Designing a nanobody against the UPF0225 protein THMIRHAS_13470

The chemical problem at this site was to cover a surface that mixed aromatic and aliphatic side chains with acidic ones and exposed backbone. Burying nonpolar groups is generally favorable, but burying polar groups costs them their water and requires new partners. The target was the UPF0225 protein THMIRHAS_13470 from Piscirickettsiaceae, possibly a single domain of it, and the binder was a nanobody. All structures and binding outcomes here were computed, and none was tested by experiment.

Target sequence: MNEINLCPCNSGKLYVDCCQPLHLNAQNALTAEQLMRSRYCAFVLHDADYLLRTWHPRTRPQTIEFEKNIVWTGLNINGRKQGRKKDQQGWVTFVAHYRVVDLEEPPQTGHLHETSFFSRDSAGHWYYEDGQIK

Starting nanobody: QVQLQESGGGLVQPGGSLRLSCAASGSISSIYNIGWYRQAPGKQREQVATILHHFLLSYADSVKGRFTISRDNAKNTVYLQMNSLKPEDTAVYYCNAKVVIDTDGKEDSWGQGTQVTVSS

Predicted structure:
């Protein structure tokens, strides 16, 4: 059983009621924002398989591993363009916060400010395609 | 504009190790992805190891477990630690950065390359 914790994506819901069903492949993302939130949680939880299967084939890397010493510490969604249930593409602008932990150096904090682009395939599944760092 | 300078190549025996360095300068805040490609004579250039902008690491299957990519943000330098080298690792190794441009596009910036030769 997961801890009784709010979802890391900062939606205000519990993980079991927010991103976990998507991670378990029990549901598909209905909107680009929902996909973006679920992918952020996959970074927090180091779920490489989820990240790869939600990555558009045109841009998907062959393999991924998580850089050690990076801890994601928060997410704020700042904007959206399209990406609704009936749209075929969408953009989500967000700030993701992180901490760099090094045994030999003091911890440093940082953030990623990005507009991510999402698109649907012919079956209607949302995919992450690319990002623009702000 | 981003400039990339590789170093650390050389001649090494099979089973040996080398550490490549790629120092980045210029508009480094615009770097989206950075990593290593290689090209052996008569072969197409292939991805070896990349640090993606989300702090994900991607490796070619042929080097996974033997090569490790890392970075030092204070020095704006990316490293490739190459262990258990094999003759098939012989190639020119290039540092590559995908750089965000003013539009929604990205373009490659390449270093000059450094030769790695693995032979007896």
């Amino acid at each position: 059983m997961n801890e009784i914790n709010l979802c890391p994506c900062n939606s205000g819901k519990l993980y079991v009621d927010c991103c976990q069903p998507l991670h378990l492949n029990a549901q598909n993302a209905l909107t680009a924002e929902q996909l973006m939130r679920s992918r952020y949680c996959a970074f927090v939880l180091h779920d490489a398989d989820y990240l790869l299967r939600t990555w558009h084939p045109r841009t998907r890397p062959q393999t991924i591993e998580f850089e050690k010493n990076i801890v994601w510490t928060g997410l704020n969604i700042n904007g959206r363009k399209q990406g609704r249930k009936k749209d075929q593409q969408g953009w989500v602008t967000f700030v993701a916060h992180y901490r760099v932990v090094d045994l030999e150096e003091p911890p440093q904090t940082g953030h990623l400010h990005e507009t991510s682009f999402f698109s649907r395939d012919s079956a209607g599944h949302w995919y992450y395609e690319d990002g623009q760092i702000k | 504009q981003v400039q990339l300078q590789e170093s650390g190549g050389g001649l090494v025996q099979p089973g040996g190790s080398l550490r490549l360095s790629c120092a980045a300068s210029g508009s480094i805040s615009s770097i989206y992805n950075i990593g290593w490609y290689r090209q052996a004579p008569g072969k197409q250039r292939e991805q070896v190891a990349t640090i993606l902008h989300h702090f994900l690491l991607s490796y070619a299957d042929s080097v996974k477990g033997r090569f490790t990519i890392s970075r030092d943000n204070a020095k704006n330098t990316v490293y490739l630690q190459m262990n258990s080298l094999k003759p098939e690792d012989t190639a020119v190794y290039y540092c590559n950065a995908k750089v965000v441009i003013d539009t929604d596009g990205k373009e490659d910036s390449w270093g000059q390359g450094t030769q790695v030769t693995v032979s007896s």

Residues are numbered sequentially along each chain, without an antibody numbering scheme. In the starting model, the binder's CDR2 ran alongside the target loop from Thr63 to Glu67, while CDR1 and CDR3 met the strand around Asp130. Each mutant was made from, and compared with, the best design so far, called the parent sequence.

1. The substitution S58P replaced a CDR2 serine that hydrogen-bonded to the backbone of target Thr63. Against the parent sequence, the mutant was predicted to be far worse. No reliable bound structure emerged. Proline lacks both the hydroxyl and the amide hydrogen of serine and constrains the chain, so it probably disrupted this closely bonded stretch.

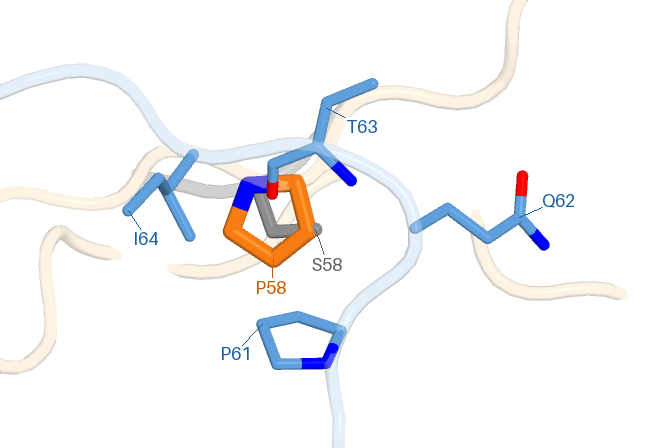
S58P laid onto the earlier design's pose near target Pro61 to Ile64, with the old side chain gray, the new one orange and target residues blue. Each close-up shows one of several predicted models, with close polar atoms joined by dashes; a bond that most other predictions lack is treated as absent in the text.

2. L56G removed a CDR2 side chain that nestled among target Phe43, Trp55, Ile64 and Phe66. The prediction was a large loss in affinity, and the mutant could not be placed with confidence. Glycine presumably left this hydrophobic pocket empty and made the loop more flexible.

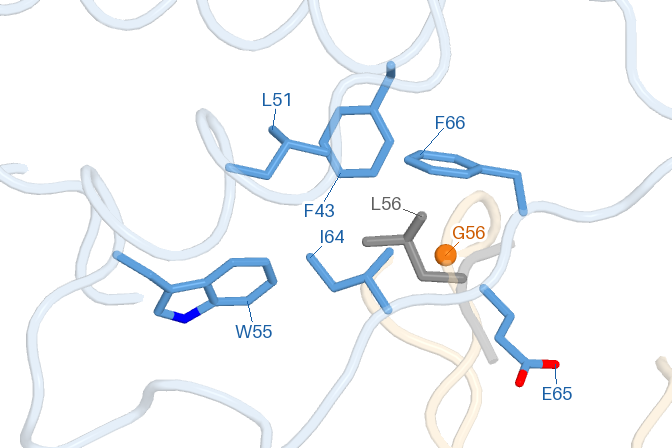
L56G with target Phe43, Leu51, Trp55, Ile64, Glu65 and Phe66.

3. F55L, L57M and S58P were made together in CDR2. Binder Phe55 had rested on target Ile70, Trp72 and Tyr98; the backbones of Phe55 and Leu57 had paired with target Glu67 and Glu65; and Ser58 had bonded to target Thr63. The mutant was predicted to bind far worse, with no dependable pose. S58P alone had done the same, so little could be learned about its companions.

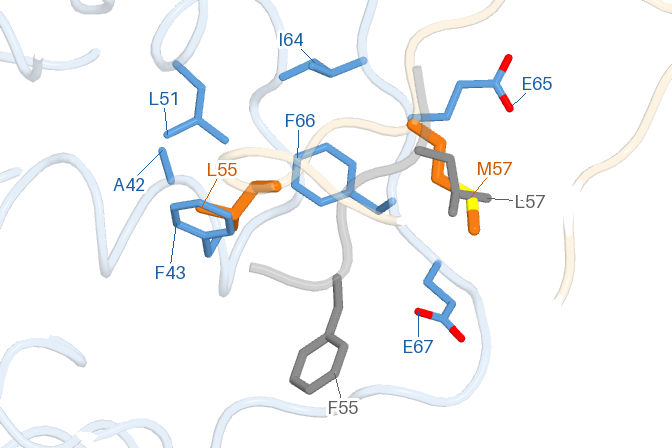
F55L and L57M laid onto the earlier design's pose, with target Ala42, Phe43, Leu51 and Ile64 to Glu67.

4. Y32W altered a CDR1 tyrosine that hydrogen-bonded to target Tyr128, Asp130 and the Gly131 backbone, and lay against Gly131 and Ile133. Modeling suggested that the binder gained affinity, and this became the parent sequence. Tryptophan kept only the hydrogen bond to Tyr128 but spread over Thr59, Tyr128, Asp130, Gly131 and Ile133. Nearby, binder His53 lost its bond to target Glu114, while binder His54 settled against that residue. The broader ring probably buried enough surface to outweigh the lost bonds.

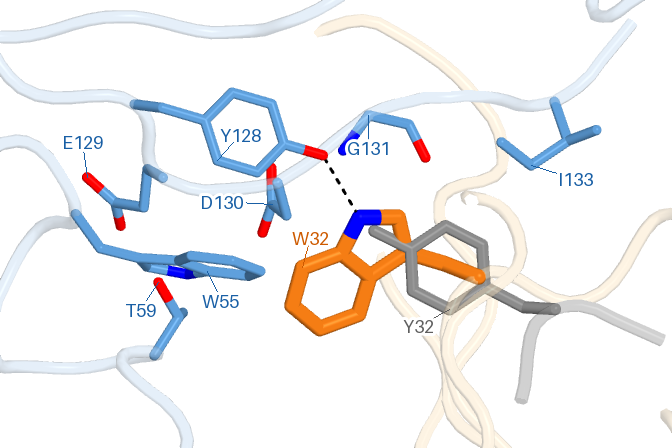
Y32W with target Trp55, Thr59, Tyr128 to Gly131 and Ile133.

5. I31Y, L56H and V100T changed all three CDRs. Binder Ile31 had only grazed target Ile133, Leu56 had filled the Phe43 pocket, and Val100 had lain on target Asp130, Gly131 and Gln132. The computed outcome was a steep decline, without a trustworthy complex. A polar imidazole in the hydrophobic pocket was a plausible cause, though no substitution was isolated.

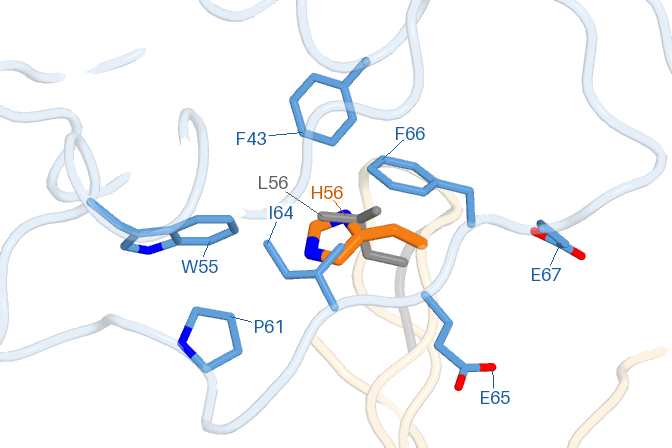
L56H with target Phe43, Trp55, Pro61 and Ile64 to Glu67.

6. I31E, L57Q and S58T came as a set. Binder Ile31 had brushed target Ile133, Leu57 had paired with the Glu65 backbone and leaned on Glu67, and Ser58 had bonded to the Thr63 backbone. Relative to the parent sequence, predicted binding was far worse. Glu31 now lay on Ile133, while binder Trp32 lost contact with Ile133 and Gly131. Gln57 kept the backbone bond but left Glu67, and Thr58 added contact with Pro61 and another bond to Thr63. Weaker packing at positions 32 and 57 may have contributed, but the blame could not be divided.

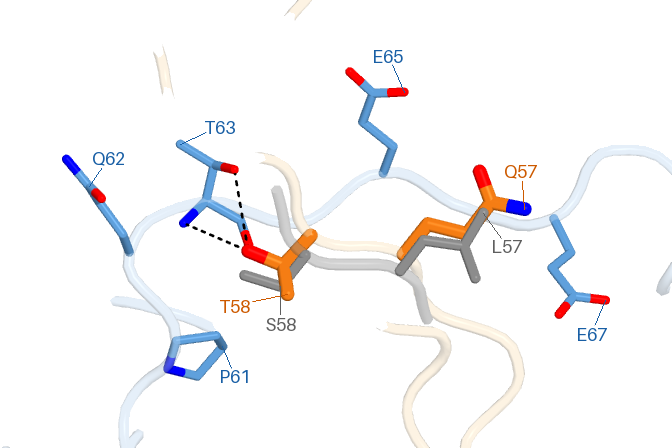
L57Q and S58T with target Pro61, Gln62, Thr63, Glu65 and Glu67.

7. T103E replaced a CDR3 threonine that scarcely reached target Lys81. This mutant showed a predicted gain in affinity and became the parent sequence. Glu103 formed a salt bridge with Lys81 and lay against both it and target Trp91. The longer, negatively charged side chain apparently turned a near miss into a useful contact.

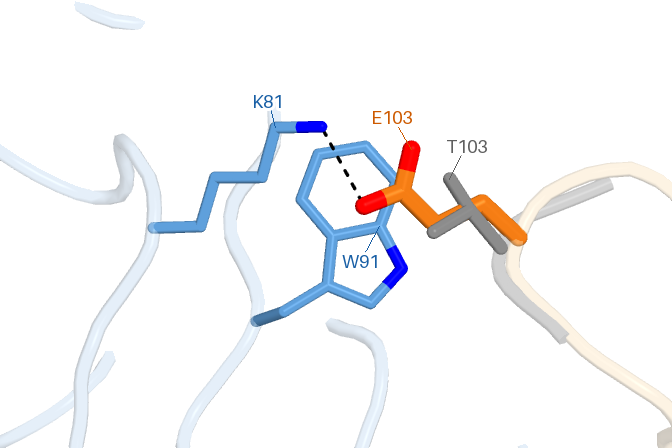
T103E with target Lys81 and Trp91.

8. F55W enlarged the CDR2 ring that sat against target Glu67, Ile70, Trp72 and Tyr98. The mutant was expected to bind the target worse. The new tryptophan touched the same residues and kept the backbone bond to Glu67, so the contacts did not explain the loss. The space may simply have fitted phenylalanine better.

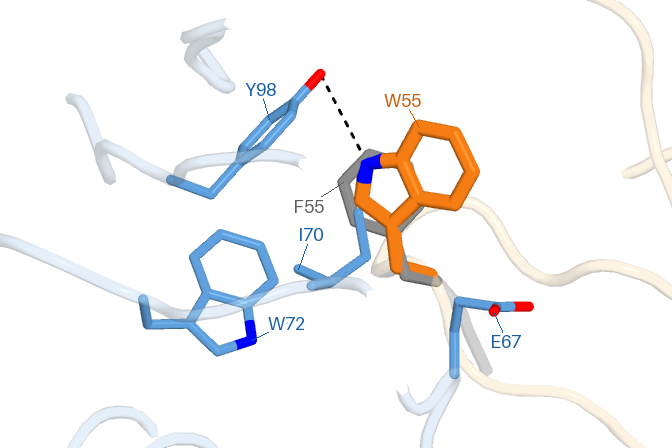
F55W with target Glu67, Ile70, Trp72 and Tyr98.

9. L56R put arginine in place of the CDR2 leucine held by target Phe43, Trp55, Ile64 and Phe66. Modeling suggested that the binder lost much of its affinity, and it yielded no convincing pose. A long, charged side chain would probably have been costly to bury among these nonpolar residues.

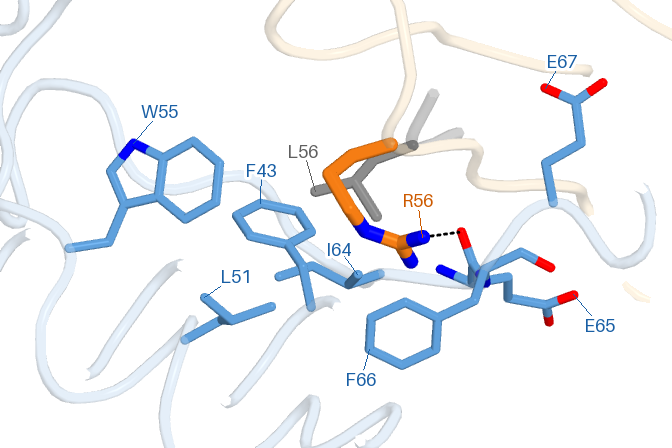
L56R with target Phe43, Leu51, Trp55 and Ile64 to Glu67.

10. F55E exchanged the CDR2 ring lying on target Glu67, Ile70, Trp72 and Tyr98 for a carboxylate. The predicted result was a decline in binding. Glu55 touched only Trp72 and lost the backbone bond to Glu67. Binder Trp32 also moved from target Thr59 and Tyr128 toward Glu114 and Gln132. An acid probably suited neither the hydrophobic patch nor the neighboring Glu67, and the two single substitutions at binder position 55 suggested that both shape and nonpolar character mattered.

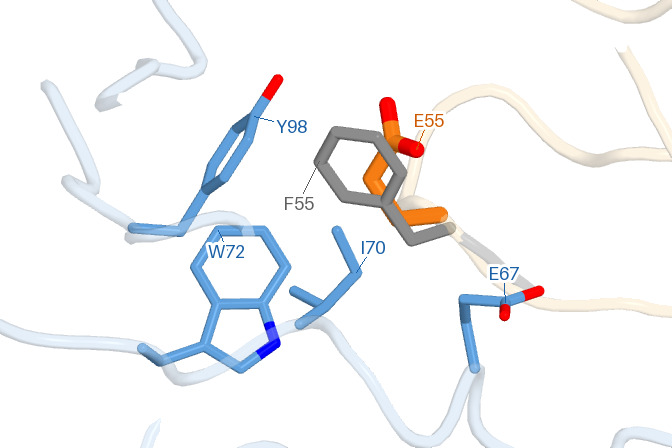
F55E with target Glu67, Ile70, Trp72 and Tyr98.

11. L56T, S58T and V100D were combined. Binder Leu56 had occupied the Phe43 pocket, Ser58 had bonded to the target's Thr63 backbone, and Val100 had covered target Asp130 to Gln132. Compared with the parent sequence, the mutant was predicted to be about equivalent, and it was not carried forward. Thr56 retained only Phe43 and Phe66, Thr58 kept its bond and reached Pro61, and Asp100 hydrogen-bonded to Gln132 and the Ile133 backbone. Binder Trp32 again left Thr59 and Tyr128. The new contacts may have offset the losses, and a small, branched, uncharged residue at position 56 was tolerated, at least in this company.

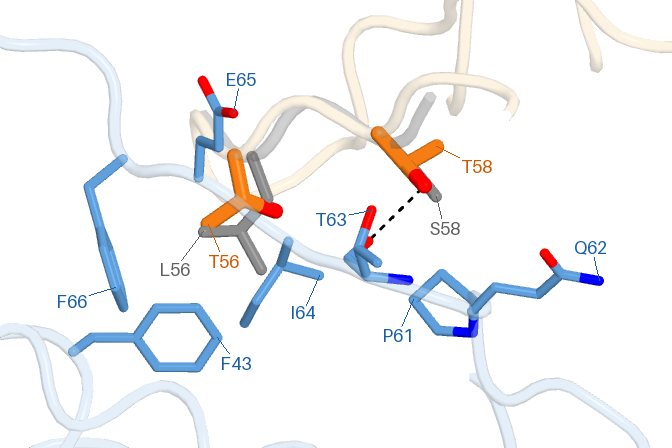
L56T and S58T with target Phe43 and Pro61 to Phe66.

12. L52D replaced a CDR2 leucine resting on target Trp55 and Pro61. The calculation gave a loss in affinity. Asp52 hardly reached Trp55 and no longer met Pro61, so a short, charged side chain was probably poor cover for these rings. Binder Trp32 shifted here too, but a similar shift in the preceding mutant had come with no predicted net loss.

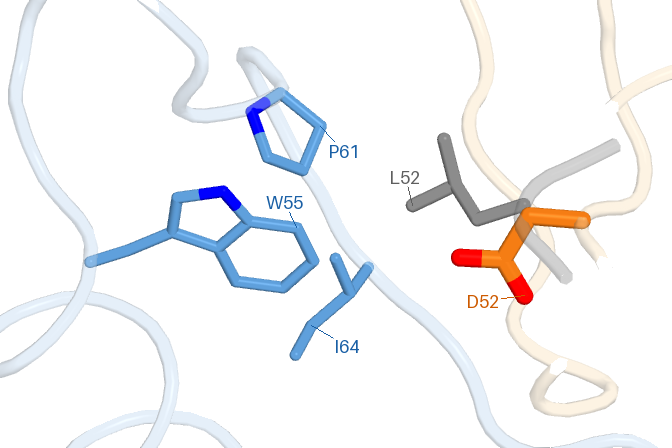
L52D with target Trp55, Pro61 and Ile64.

13. L52W placed a large aromatic residue where the same leucine met target Trp55 and Pro61. The mutant was predicted to bind about as well, and the parent sequence stayed. Trp52 kept both contacts. Binder His53 regained its bond to target Glu114, while His54 gave up Glu114 and Tyr128 and touched Trp72. Position 52 seemed to accept bulk, although this ring brought no net benefit.

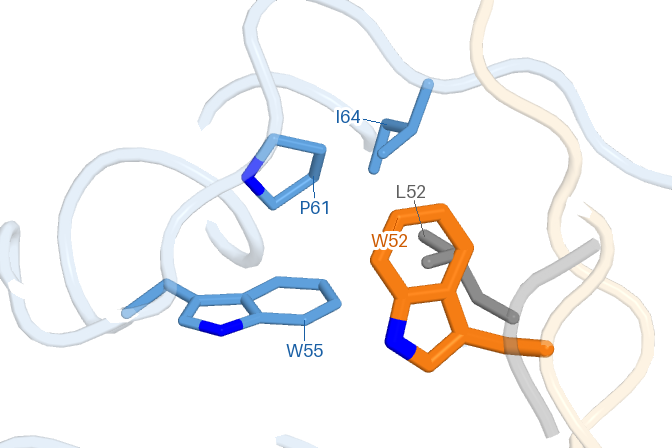
L52W with target Trp55, Pro61 and Ile64.

14. L52F and H53A in CDR2 were joined by K106R in CDR3. Binder Leu52 had lain on target Trp55 and Pro61, His53 had touched Leu112 and Ile133, and Lys106 had formed a salt bridge with Asp130. Modeling suggested a gain in affinity, and all three entered the parent sequence. Phe52 kept the leucine's partners, Ala53 touched only Ile133, and Arg106 both bridged to Asp130 and lay against it. Binder His54 lost its packing on target Glu114. A better-fitting ring, removal of a polar imidazole or the broader guanidinium group could each have helped, but none was tested alone.

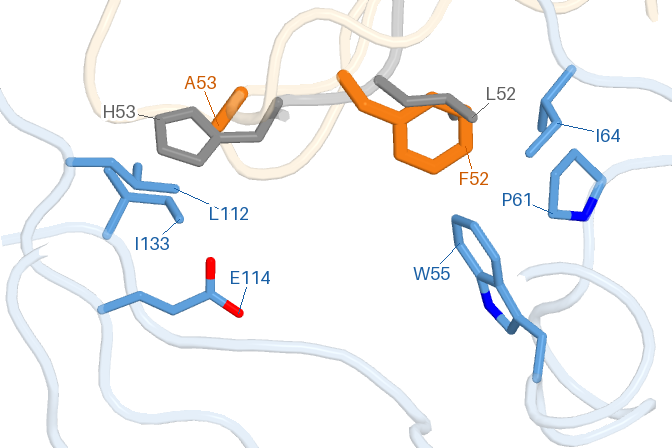
L52F and H53A with target Trp55, Pro61, Ile64, Leu112, Glu114 and Ile133.

15. L56I moved the branch point of the CDR2 side chain enclosed by target Phe43, Trp55, Ile64 and Phe66. The computed outcome was essentially no change, so leucine was kept. Isoleucine reached the same residues, and binder Ser58 added a bond to the target's Gln62 backbone. The pocket apparently accepted either branched hydrocarbon.

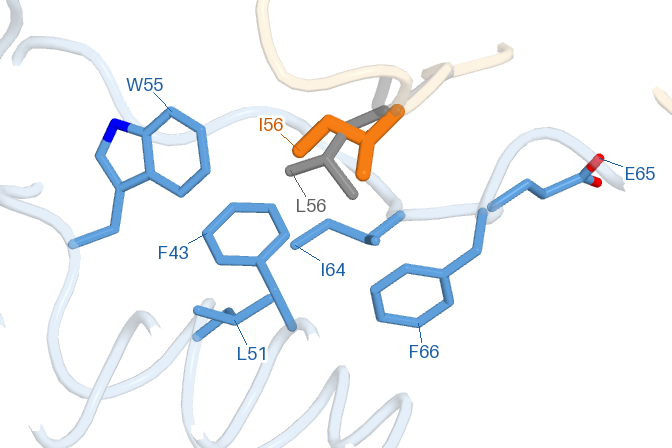
L56I with target Phe43, Leu51, Trp55, Ile64, Glu65 and Phe66.

16. D102Y changed a CDR3 aspartate in marginal contact with target Gln132. Mutant and parent sequence were predicted to be comparable, and the aspartate remained. Tyrosine made equally little contact, suggesting that this side chain lay largely outside the interface.

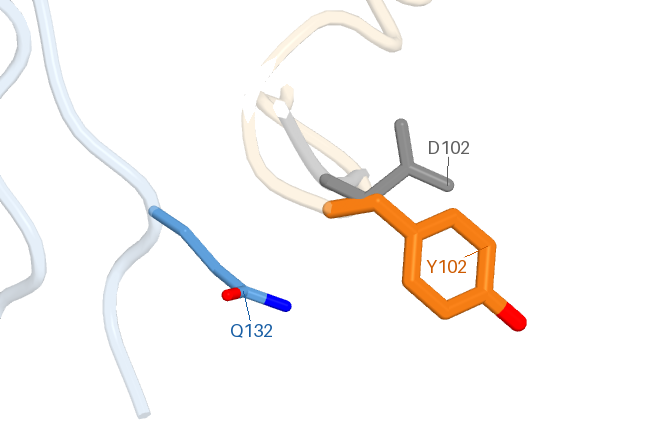
D102Y with target Gln132.

17. I101H altered a CDR3 residue whose backbone hydrogen-bonded to target Gln132. No real change in affinity was predicted, and the substitution was dropped. His101 made the same bond, which probably depended little on the side chain.

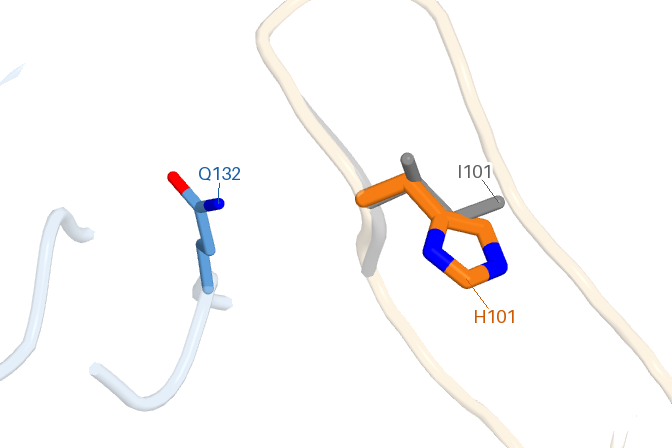
I101H with target Gln132.

18. A53V enlarged the CDR2 alanine that touched target Ile133. The mutant was expected to bind about as well, and alanine was retained. Val53 also reached Leu112, and binder Gln47 and Ser58 gained hydrogen bonds to target Gln62. These additions brought no predicted advantage, so either small nonpolar residue seemed adequate.

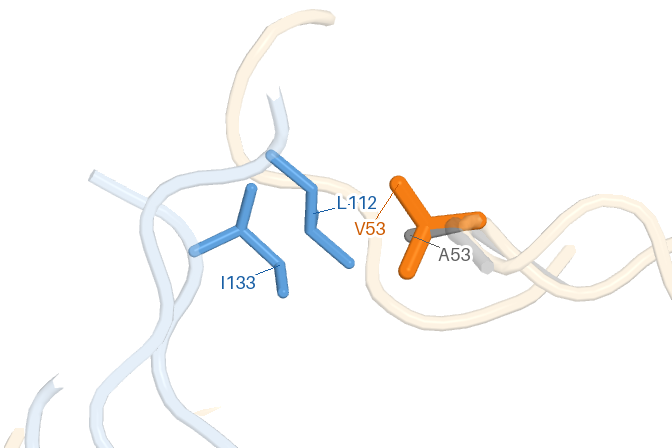
A53V with target Leu112 and Ile133.

The best design overall was mutant 14, which carried Y32W, L52F, H53A, T103E and K106R. It was predicted to bind far better than the starting nanobody, and its interface was modeled with confidence.

Final nanobody: QVQLQESGGGLVQPGGSLRLSCAASGSISSIWNIGWYRQAPGKQREQVATIFAHFLLSYADSVKGRFTISRDNAKNTVYLQMNSLKPEDTAVYYCNAKVVIDEDGREDSWGQGTQVTVSS

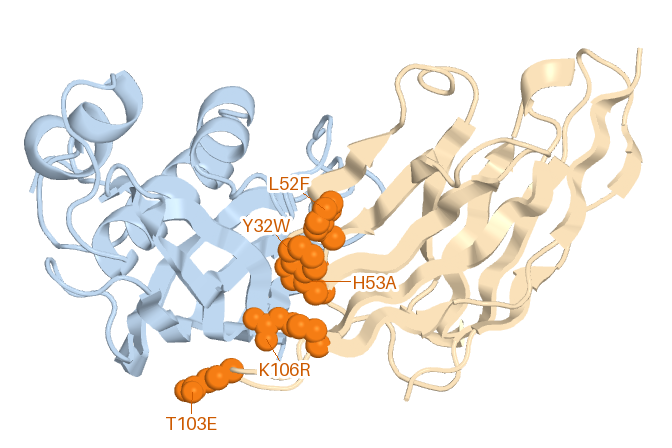
The whole final complex, with the target pale blue, the binder pale orange and side chains that differ from the start shown as orange spheres.

The predictions favored a binder anchored through CDR2. Position 56 did best with leucine or isoleucine in the pocket of target Phe43, Trp55, Ile64 and Phe66. Binder position 55 preferred phenylalanine against target Ile70, Trp72 and Tyr98, position 52 suited a sizeable hydrophobic residue over target Trp55 and Pro61, and a small nonpolar residue sufficed at 53. Binder residues 55 and 57 to 59 hydrogen-bonded along the target loop, with a hydroxyl side chain at 58. His54 and the framework salt bridges, from binder Lys64 to target Glu65 and binder Arg71 to target Glu67, persisted but were never varied.

Around this core, the models favored tryptophan at binder position 32 beside target Tyr128 and Asp130, glutamate at 103 facing target Lys81, and a positive charge at 106 facing target Asp130. Positions 101 and 102 appeared permissive. The substitutions to avoid, by these predictions, were proline at 58, glycine, arginine and possibly histidine at 56, an acid at 52 or 55, and tryptophan at 55.